Biochemist: What are the two sequences?

Structural biologist: The target is 7,8-dihydroneopterin aldolase from Actinomycetota: MSLFKVKLKQVKLFGHHGVLEEEKENGQDFFIDVNYSFGREQEEDDISKTVDYSKVVSVAREVFESKRYDLLENLAQDIVRAILNKESAIEKVRVSVWKKSPKVGAQTEAVCVSVKENK

The starting binder is a nanobody: QVQLVESGGGLVQAGGSLRLSCAASGSISSSNPMGWYRQAPGKQRELVATIASFGFAQYADSVKGRFTISRDNAKNTVYLQMNSLKPEDTAVYYCRHIEYYGDRAVDYWGQGTQVTVSS

The predicted pose of the binder on its target:
Amino acid sequence: MSLFKVKLKQVKLFGHHGVLEEEKENGQDFFIDVNYSFGREQEEDDISKTVDYSKVVSVAREVFESKRYDLLENLAQDIVRAILNKESAIEKVRVSVWKKSPKVGAQTEAVCVSVKENK
Amino acid sequence: QVQLVESGGGLVQAGGSLRLSCAASGSISSSNPMGWYRQAPGKQRELVATIASFGFAQYADSVKGRFTISRDNAKNTVYLQMNSLKPEDTAVYYCRHIEYYGDRAVDYWGQGTQVTVSS
Repeated sequence: MSLFKVKLKQVKLFGHHGVLEEEKENGQDFFIDVNYSFGREQEEDDISKTVDYSKVVSVAREVFESKRYDLLENLAQDIVRAILNKESAIEKVRVSVWKKSPKVGAQTEAVCVSVKENK
Repeated sequence: QVQLVESGGGLVQAGGSLRLSCAASGSISSSNPMGWYRQAPGKQRELVATIASFGFAQYADSVKGRFTISRDNAKNTVYLQMNSLKPEDTAVYYCRHIEYYGDRAVDYWGQGTQVTVSS
């Protein structure tokens, strides 16, 4: 059995997540990293024998768009859990949700909230 | 280009049940979340439940254990089974469907269906 790791970097989505009134009203770009691993025993060159990263992106997007979140921790956690629910072959997944130029009381390049869960 | 038609609302006594339906028509994508929101008089519209295309469901705390969201992807229809209804559940219930256009998403809303729970 081989263990494969896939990195999805900086999936850009626009949303209104956050607790600040301007975030709720105006929205902003978010950037999502998804890192996941899965095992494969067979070497067939067949998309049905792998975890399709386009479907993982679709799952993350469905959760991102499903409702507005106050806390990015909850958004990231729901994305991780939805991915594990949809793709039973995934053994580990880490999701990182980024927002850039956050208003946090000092000049800050970005804030990232990250969560990892195992099957 | 998406139209949503809700049905199933009405008057019911506390403790009773109702089942809402929402049929989506038009240019419907296969990987889009659907959900239910409600708005009581004088209050802001609030989330009731969401469901991903693959069945991953989420609920507001106030309805957990009493309401069940489900969907039939072949019919582009989402359902809300409402059990153990309380007077506090009285509201106009709106169906929500999201379609993707590039990096952005567009909300589609139904016209709403009234649910009235008498004591």

Biochemist: And the site?

Structural biologist: It is mostly helical, spanning target Val59 to Tyr69 and Asp78 to Lys86. The binder's CDR2 reaches both stretches, while CDR3 lies against target Arg61 and Glu65. Numbering is sequential along each chain, rather than by an antibody scheme. All structures and binding effects here are computed, not measured.

Biochemist: In the opening round, is S31G/F56Y/Y100F predicted to strengthen binding?

Structural biologist: No, it stays about the same, so the starting design remains the running best. Binder Gly31 only grazes the target, as serine did. Tyr56 keeps phenylalanine's contacts with target Arg81, Ala82 and Asn85, and Phe100 adds target Glu62, but binder Pro33 and Phe54 lose contacts.

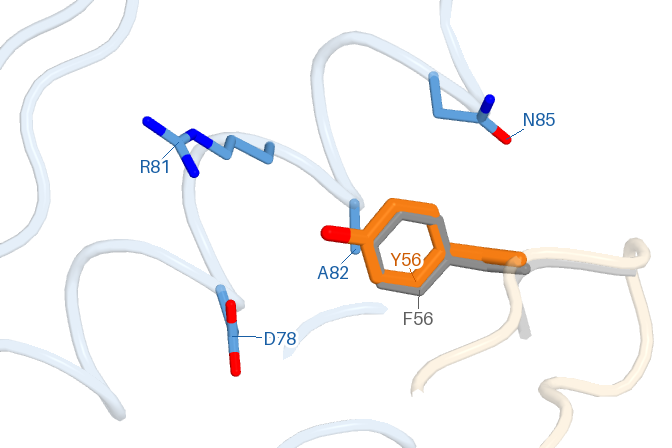
F56Y beside target Asp78, Arg81, Ala82 and Asn85, with the old side chain gray, the new orange and the target blue. These views use one predicted model apiece and draw its polar contacts as dashes; a bond that most other predictions lack is treated as absent in the text.

Biochemist: Is A105P likely to make the binder stickier?

Structural biologist: No, likely far less sticky. Proline still meets target Glu65, as alanine did, but binder Pro33 and Arg96 lose hold of that residue, and Arg104 leaves target Phe14. Proline's constrained backbone may distort CDR3.

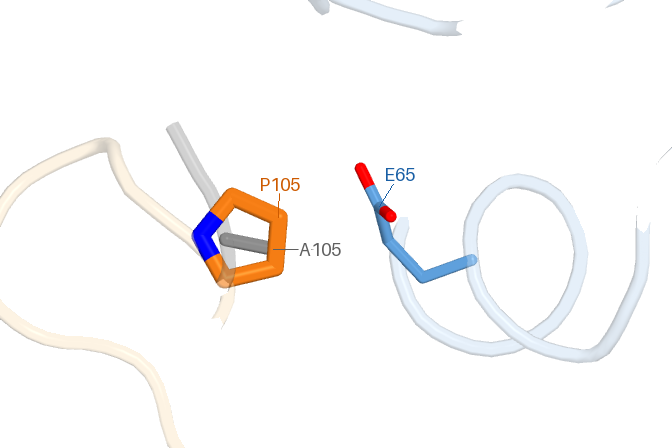
A105P beside target Glu65.

Biochemist: Would Y100F alone be a predicted gain or loss?

Structural biologist: Neither one. The binder's ring still lies against target Arg61 and Glu65 and now reaches Glu62, while small gains and losses occur elsewhere. The tyrosine hydroxyl seems dispensable.

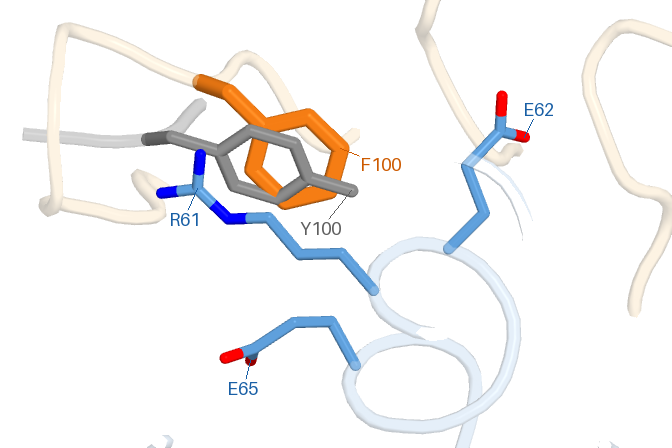
Y100F with target Arg61, Glu62 and Glu65.

Biochemist: Is modelled binding enhanced by S53N/Y100G/D103E?

Structural biologist: No, greatly diminished, and the binder cannot be placed reliably. Its Ser53 had hydrogen-bonded to target Glu62, Tyr100 had covered Arg61 and Glu65, and Asp103 was peripheral. Disturbing the serine's bonds or removing the ring could each be costly, but the swaps cannot be separated.

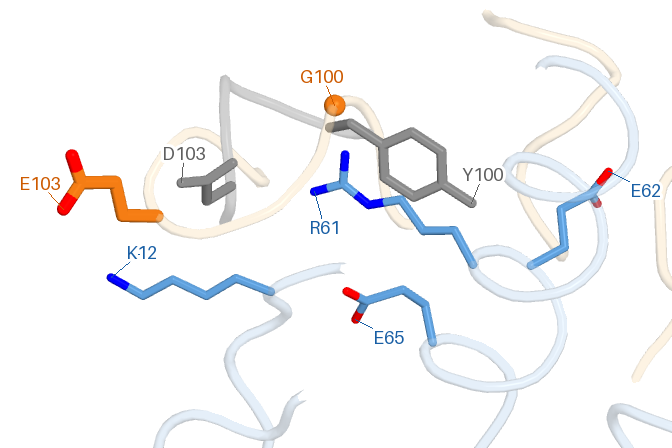
D103E and Y100G, overlaid on the earlier pose, near target Lys12, Arg61, Glu62 and Glu65.

Biochemist: Is G102R a predicted upgrade or downgrade?

Structural biologist: A large downgrade, leaving the binding geometry uncertain. Binder Gly102 had hydrogen-bonded through its backbone to target Arg61. Arginine brings bulk and positive charge beside that positive residue, and may disfavor a backbone shape that glycine allows.

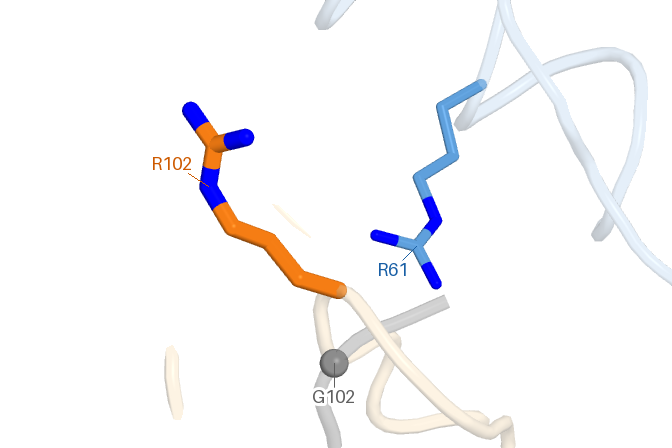
G102R, overlaid on the earlier pose, beside target Arg61.

Biochemist: Predict the direction in which I98V shifts affinity.

Structural biologist: Upward; affinity likely rises, and this becomes the running best. At this binder position, isoleucine and the smaller valine both merely brush target Glu65, so the contacts don't explain the gain.

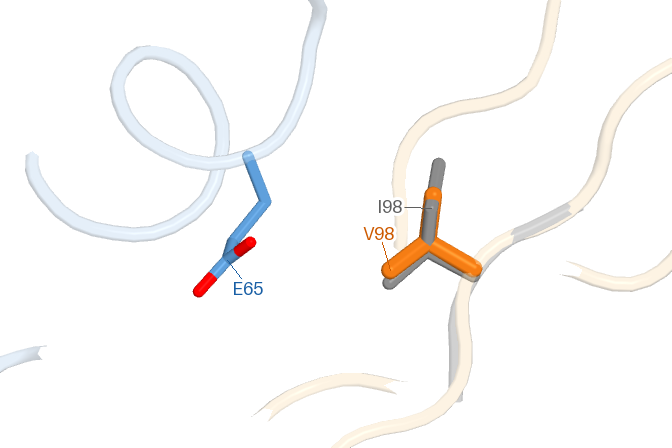
I98V near target Glu65.

Biochemist: With Val98 in place, is F54L predicted to strengthen binding?

Structural biologist: No, binding gets much weaker, with no dependable placement. Binder Phe54 had bridged both helical stretches, touching target Val59, Glu62, Ala82 and Lys86. Leucine is also hydrophobic, but probably lacks the reach and flat face to span them.

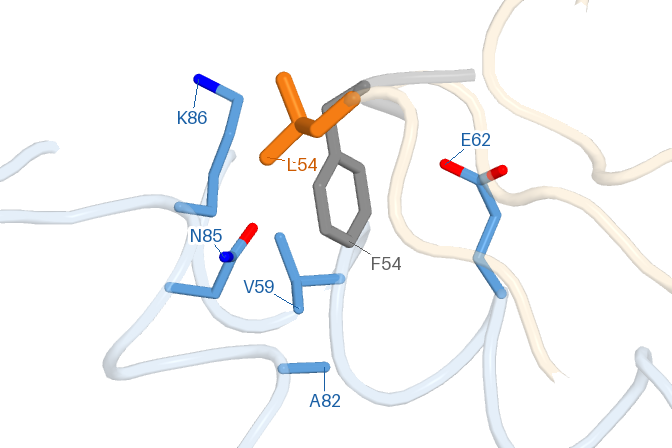
F54L, overlaid on the earlier pose, among target Val59, Glu62, Ala82, Asn85 and Lys86.

Biochemist: Is P33G likely to make the binder stickier?

Structural biologist: No, likely much less sticky, and how it would sit is unclear. Binder Pro33 had nestled against target Glu62, Glu65 and Ser66. Glycine removes that ring and probably loosens CDR1 too.

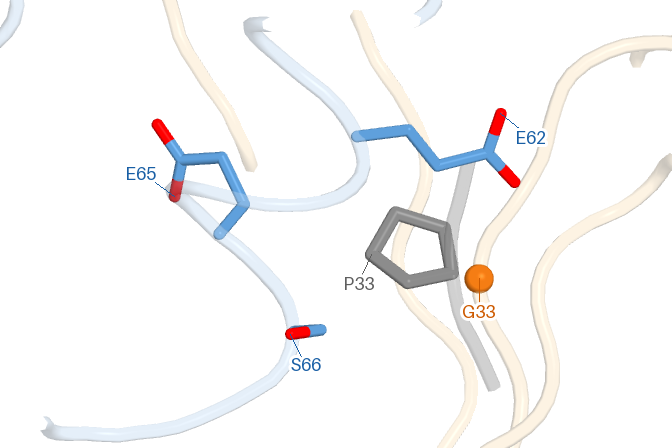
P33G beside target Glu62, Glu65 and Ser66.

Biochemist: Would F56M be a gain or a loss in the predictions?

Structural biologist: A large loss. Binder Phe56 rests against target Ala82 and Asn85, whereas methionine keeps only Ala82, and CDR3 loses backbone hydrogen bonds to target Phe14 and Arg61. Since tyrosine was tolerated in round one, this surface seems to prefer a ring to a flexible chain.

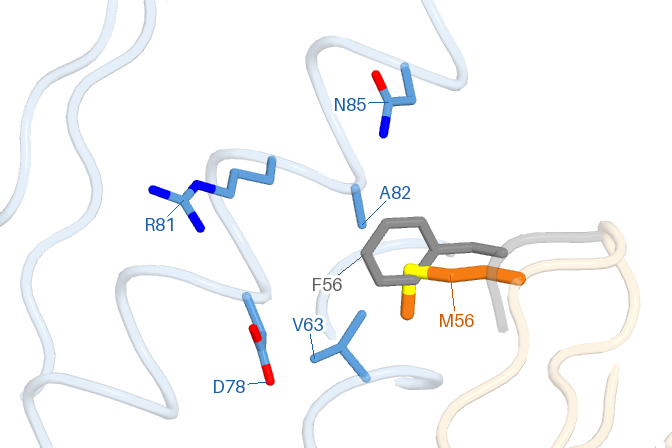
F56M with target Val63, Asp78, Arg81, Ala82 and Asn85.

Biochemist: Is computed binding enhanced by Q58N/Y100F/D103P?

Structural biologist: No, essentially unaltered. Binder position 58 trades hydrogen bonds with target Ser66 and Tyr69 for one with Asp78, and Phe100 again adds Glu62. Pro103 exchanges a backbone bond with target Phe14 for one with Arg61, and removes a negative charge near target Asp29. These changes may offset one another.

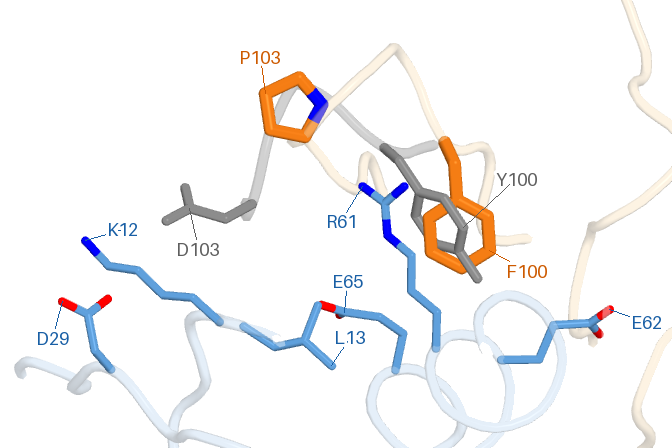
Y100F and D103P with target Lys12, Leu13, Asp29, Arg61, Glu62 and Glu65.

Biochemist: Is Y101A an expected upgrade or downgrade?

Structural biologist: Neither; a sideways move. Binder Tyr101 has no persistent contact with the target, and alanine only skims target Arg61. Unlike the rings at 54 and 56, this one seems to contribute little.

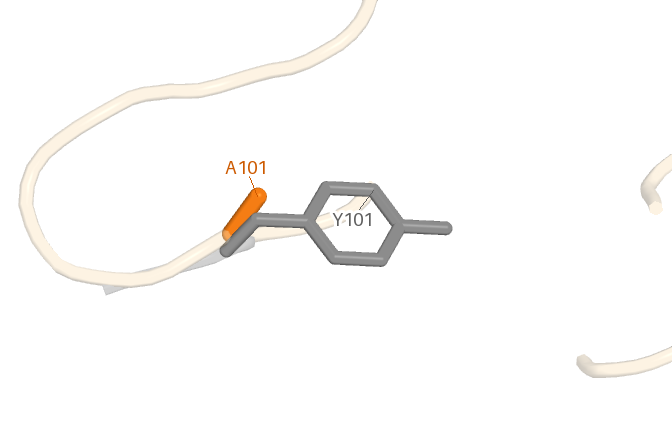
Y101A, with no target residue close enough to draw.

Biochemist: Which way do you predict R104L shifts affinity?

Structural biologist: Downward; affinity likely drops. Binder Arg104 lies against target Phe14 and makes a backbone hydrogen bond to Arg61. Leucine loses both, and neighboring Asp103 moves its backbone bond from Phe14 to Arg61. The longer arginine may help position the loop.

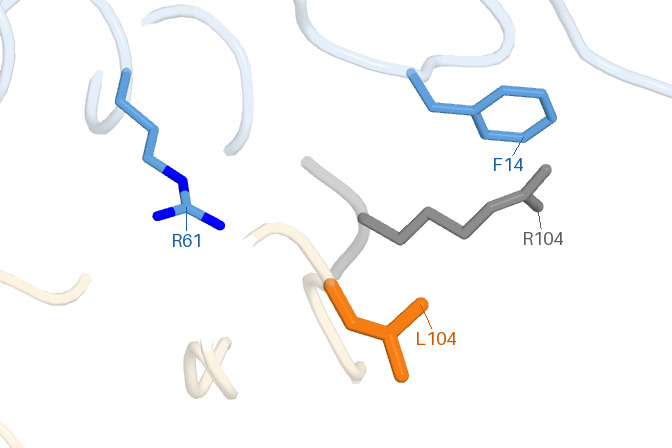
R104L with target Phe14 and Arg61.

Biochemist: Is S31G by itself predicted to strengthen binding?

Structural biologist: No, binding stays about the same. Binder Ser31 only grazes target Ser58 and Glu62, and glycine still grazes Glu62, so there is apparently little to lose.

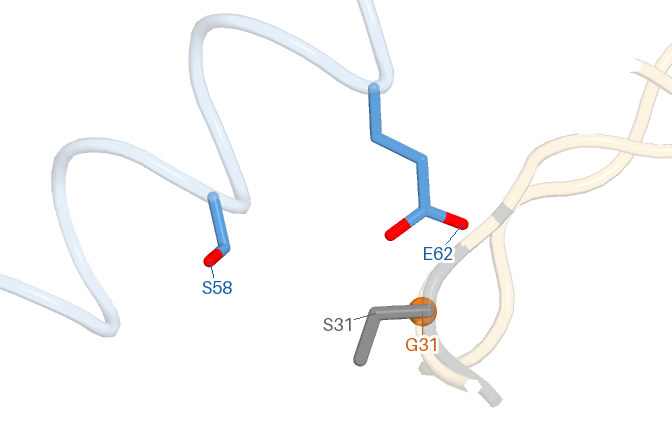
S31G near target Ser58 and Glu62.

Biochemist: Is N32G/Q58M/Y100F likely to make the binder stickier?

Structural biologist: Yes, likely stickier, and all three swaps join Val98 in the running best. Binder Met58 gives up glutamine's hydrogen bonds to target Ser66 and Tyr69 and leans on Asp78. Gly32, like asparagine, hardly meets target Glu62, which Phe100 now contacts. CDR3 also lets go of target Phe14, its Asp103 bonding to Arg61 and leaving Asp29. Y100F alone was neutral earlier, which hints at the other swaps or the combination, but none can be singled out.

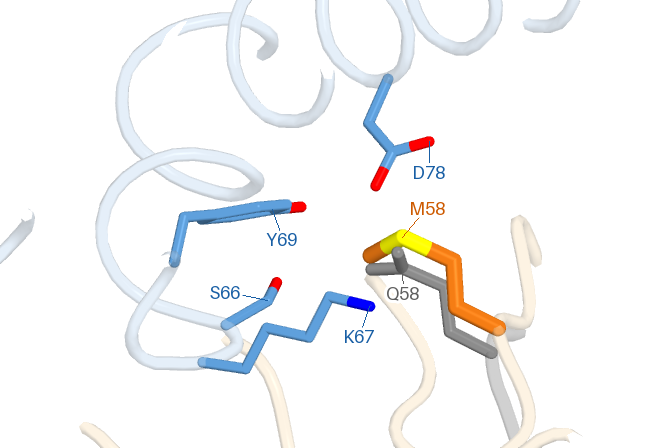
Q58M with target Ser66, Lys67, Tyr69 and Asp78.

Biochemist: Would D103P on that design be a predicted gain or loss?

Structural biologist: Neither one. Aspartate and proline make the same hydrogen bond to target Arg61. It comes from the binder's backbone, which may be why the side chain matters little.

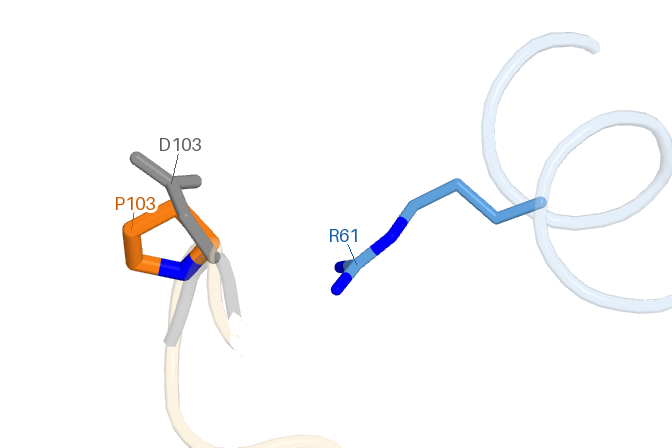
D103P beside target Arg61.

Biochemist: Is modelled binding enhanced by F54L in this newer background?

Structural biologist: No, sharply diminished, again without a trustworthy placement. Here binder Phe54 had contacted target Val59, Glu62 and Lys86. The same result in two backgrounds strengthens the inference that the ring's shape matters beyond hydrophobicity.

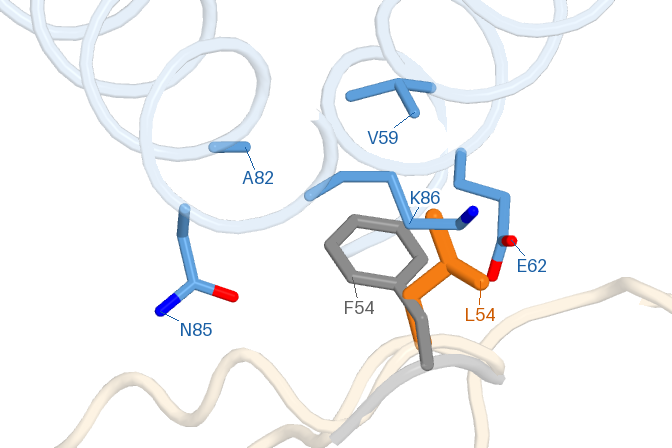
F54L, overlaid on the earlier pose, with target Val59, Glu62, Ala82, Asn85 and Lys86.

Biochemist: Is A52L a predicted upgrade or downgrade?

Structural biologist: An upgrade, and the new running best. Binder Ala52 scarcely reached target Glu62, whereas leucine fits against both Glu62 and Val63. Binder Thr50 gains a hydrogen bond to the backbone of target Ser66, though Phe54 loses its Glu62 contact. Leucine probably fills spare room and buries hydrophobic surface.

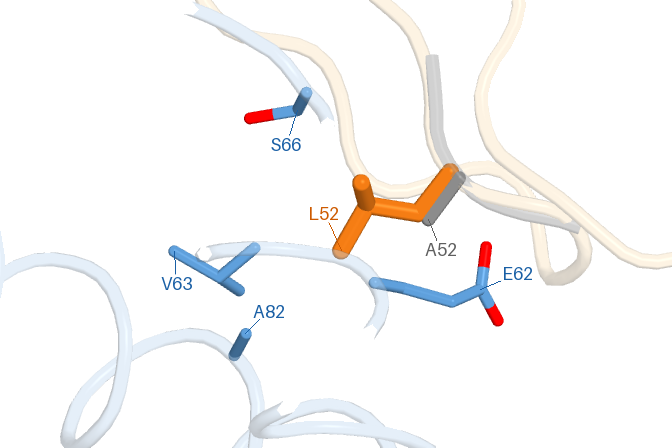
A52L among target Glu62, Val63, Ser66 and Ala82.

Biochemist: Predict the direction in which L52P/F54M/R96T shifts affinity.

Structural biologist: Downward; affinity likely drops steeply, and no convincing complex emerges. The swaps remove binder Leu52 from target Glu62 and Val63, the Phe54 ring from Val59, Ala82 and Lys86, and the Arg96 side chain that bonded to the backbone of Glu65 and Ser66. Any of these could be responsible.

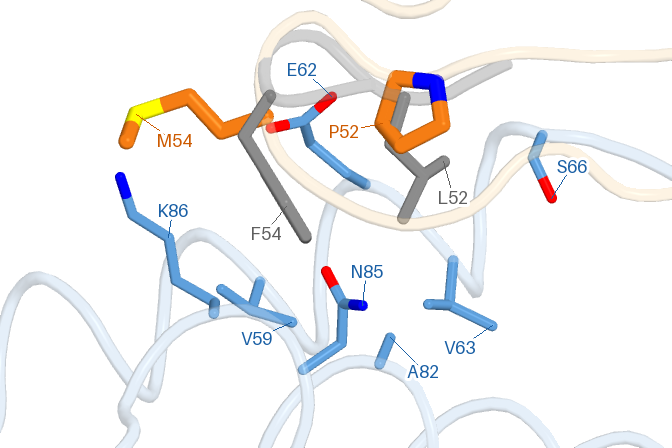
F54M and L52P, overlaid on the earlier pose, with target Val59, Glu62, Val63, Ser66, Ala82, Asn85 and Lys86.

Biochemist: Which design is best overall?

Structural biologist: The one carrying N32G/A52L/Q58M/I98V/Y100F. It is predicted to bind far better than the start, and its interface is modelled with confidence.

Its sequence is: QVQLVESGGGLVQAGGSLRLSCAASGSISSSGPMGWYRQAPGKQRELVATILSFGFAMYADSVKGRFTISRDNAKNTVYLQMNSLKPEDTAVYYCRHVEFYGDRAVDYWGQGTQVTVSS

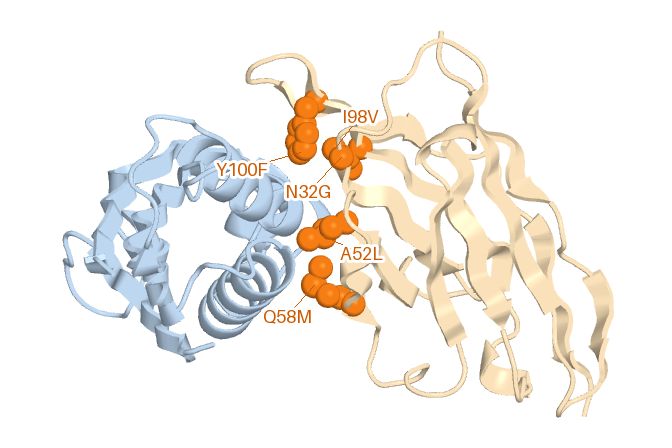
The whole final complex, with the target pale blue, the binder pale orange and side chains that differ from the start as orange spheres.

Biochemist: So what does this target want from a binder?

Structural biologist: The predictions favor a hydrophobic CDR2 across the helices: phenylalanine at binder position 54 against target Val59, Ala82 and Lys86, an aromatic ring at 56 over Arg81, Ala82 and Asn85, and leucine at 52 against Val63. They also favor binder Pro33 beside target Glu62, Glu65 and Ser66, and valine over isoleucine at 98. Either tyrosine or phenylalanine suits 100, while Gly32 and Met58 are supported only in combination.

The polar contacts come from binder Ser53 to target Glu62, from binder Thr50 and Arg96 to the target backbone around Ser66, and from the CDR3 backbone to target Arg61. Ser53 and Arg96 look worth keeping, though neither is changed alone. In CDR3, Gly102, Arg104 and Ala105 are preferred to their tested replacements, while positions 101 and 103 allow some freedom, as does 31 in CDR1.

The predictions argue against replacing the rings at binder 54 or 56 with nonaromatic chains, and against glycine at 33, arginine at 102, leucine at 104 and proline at 105.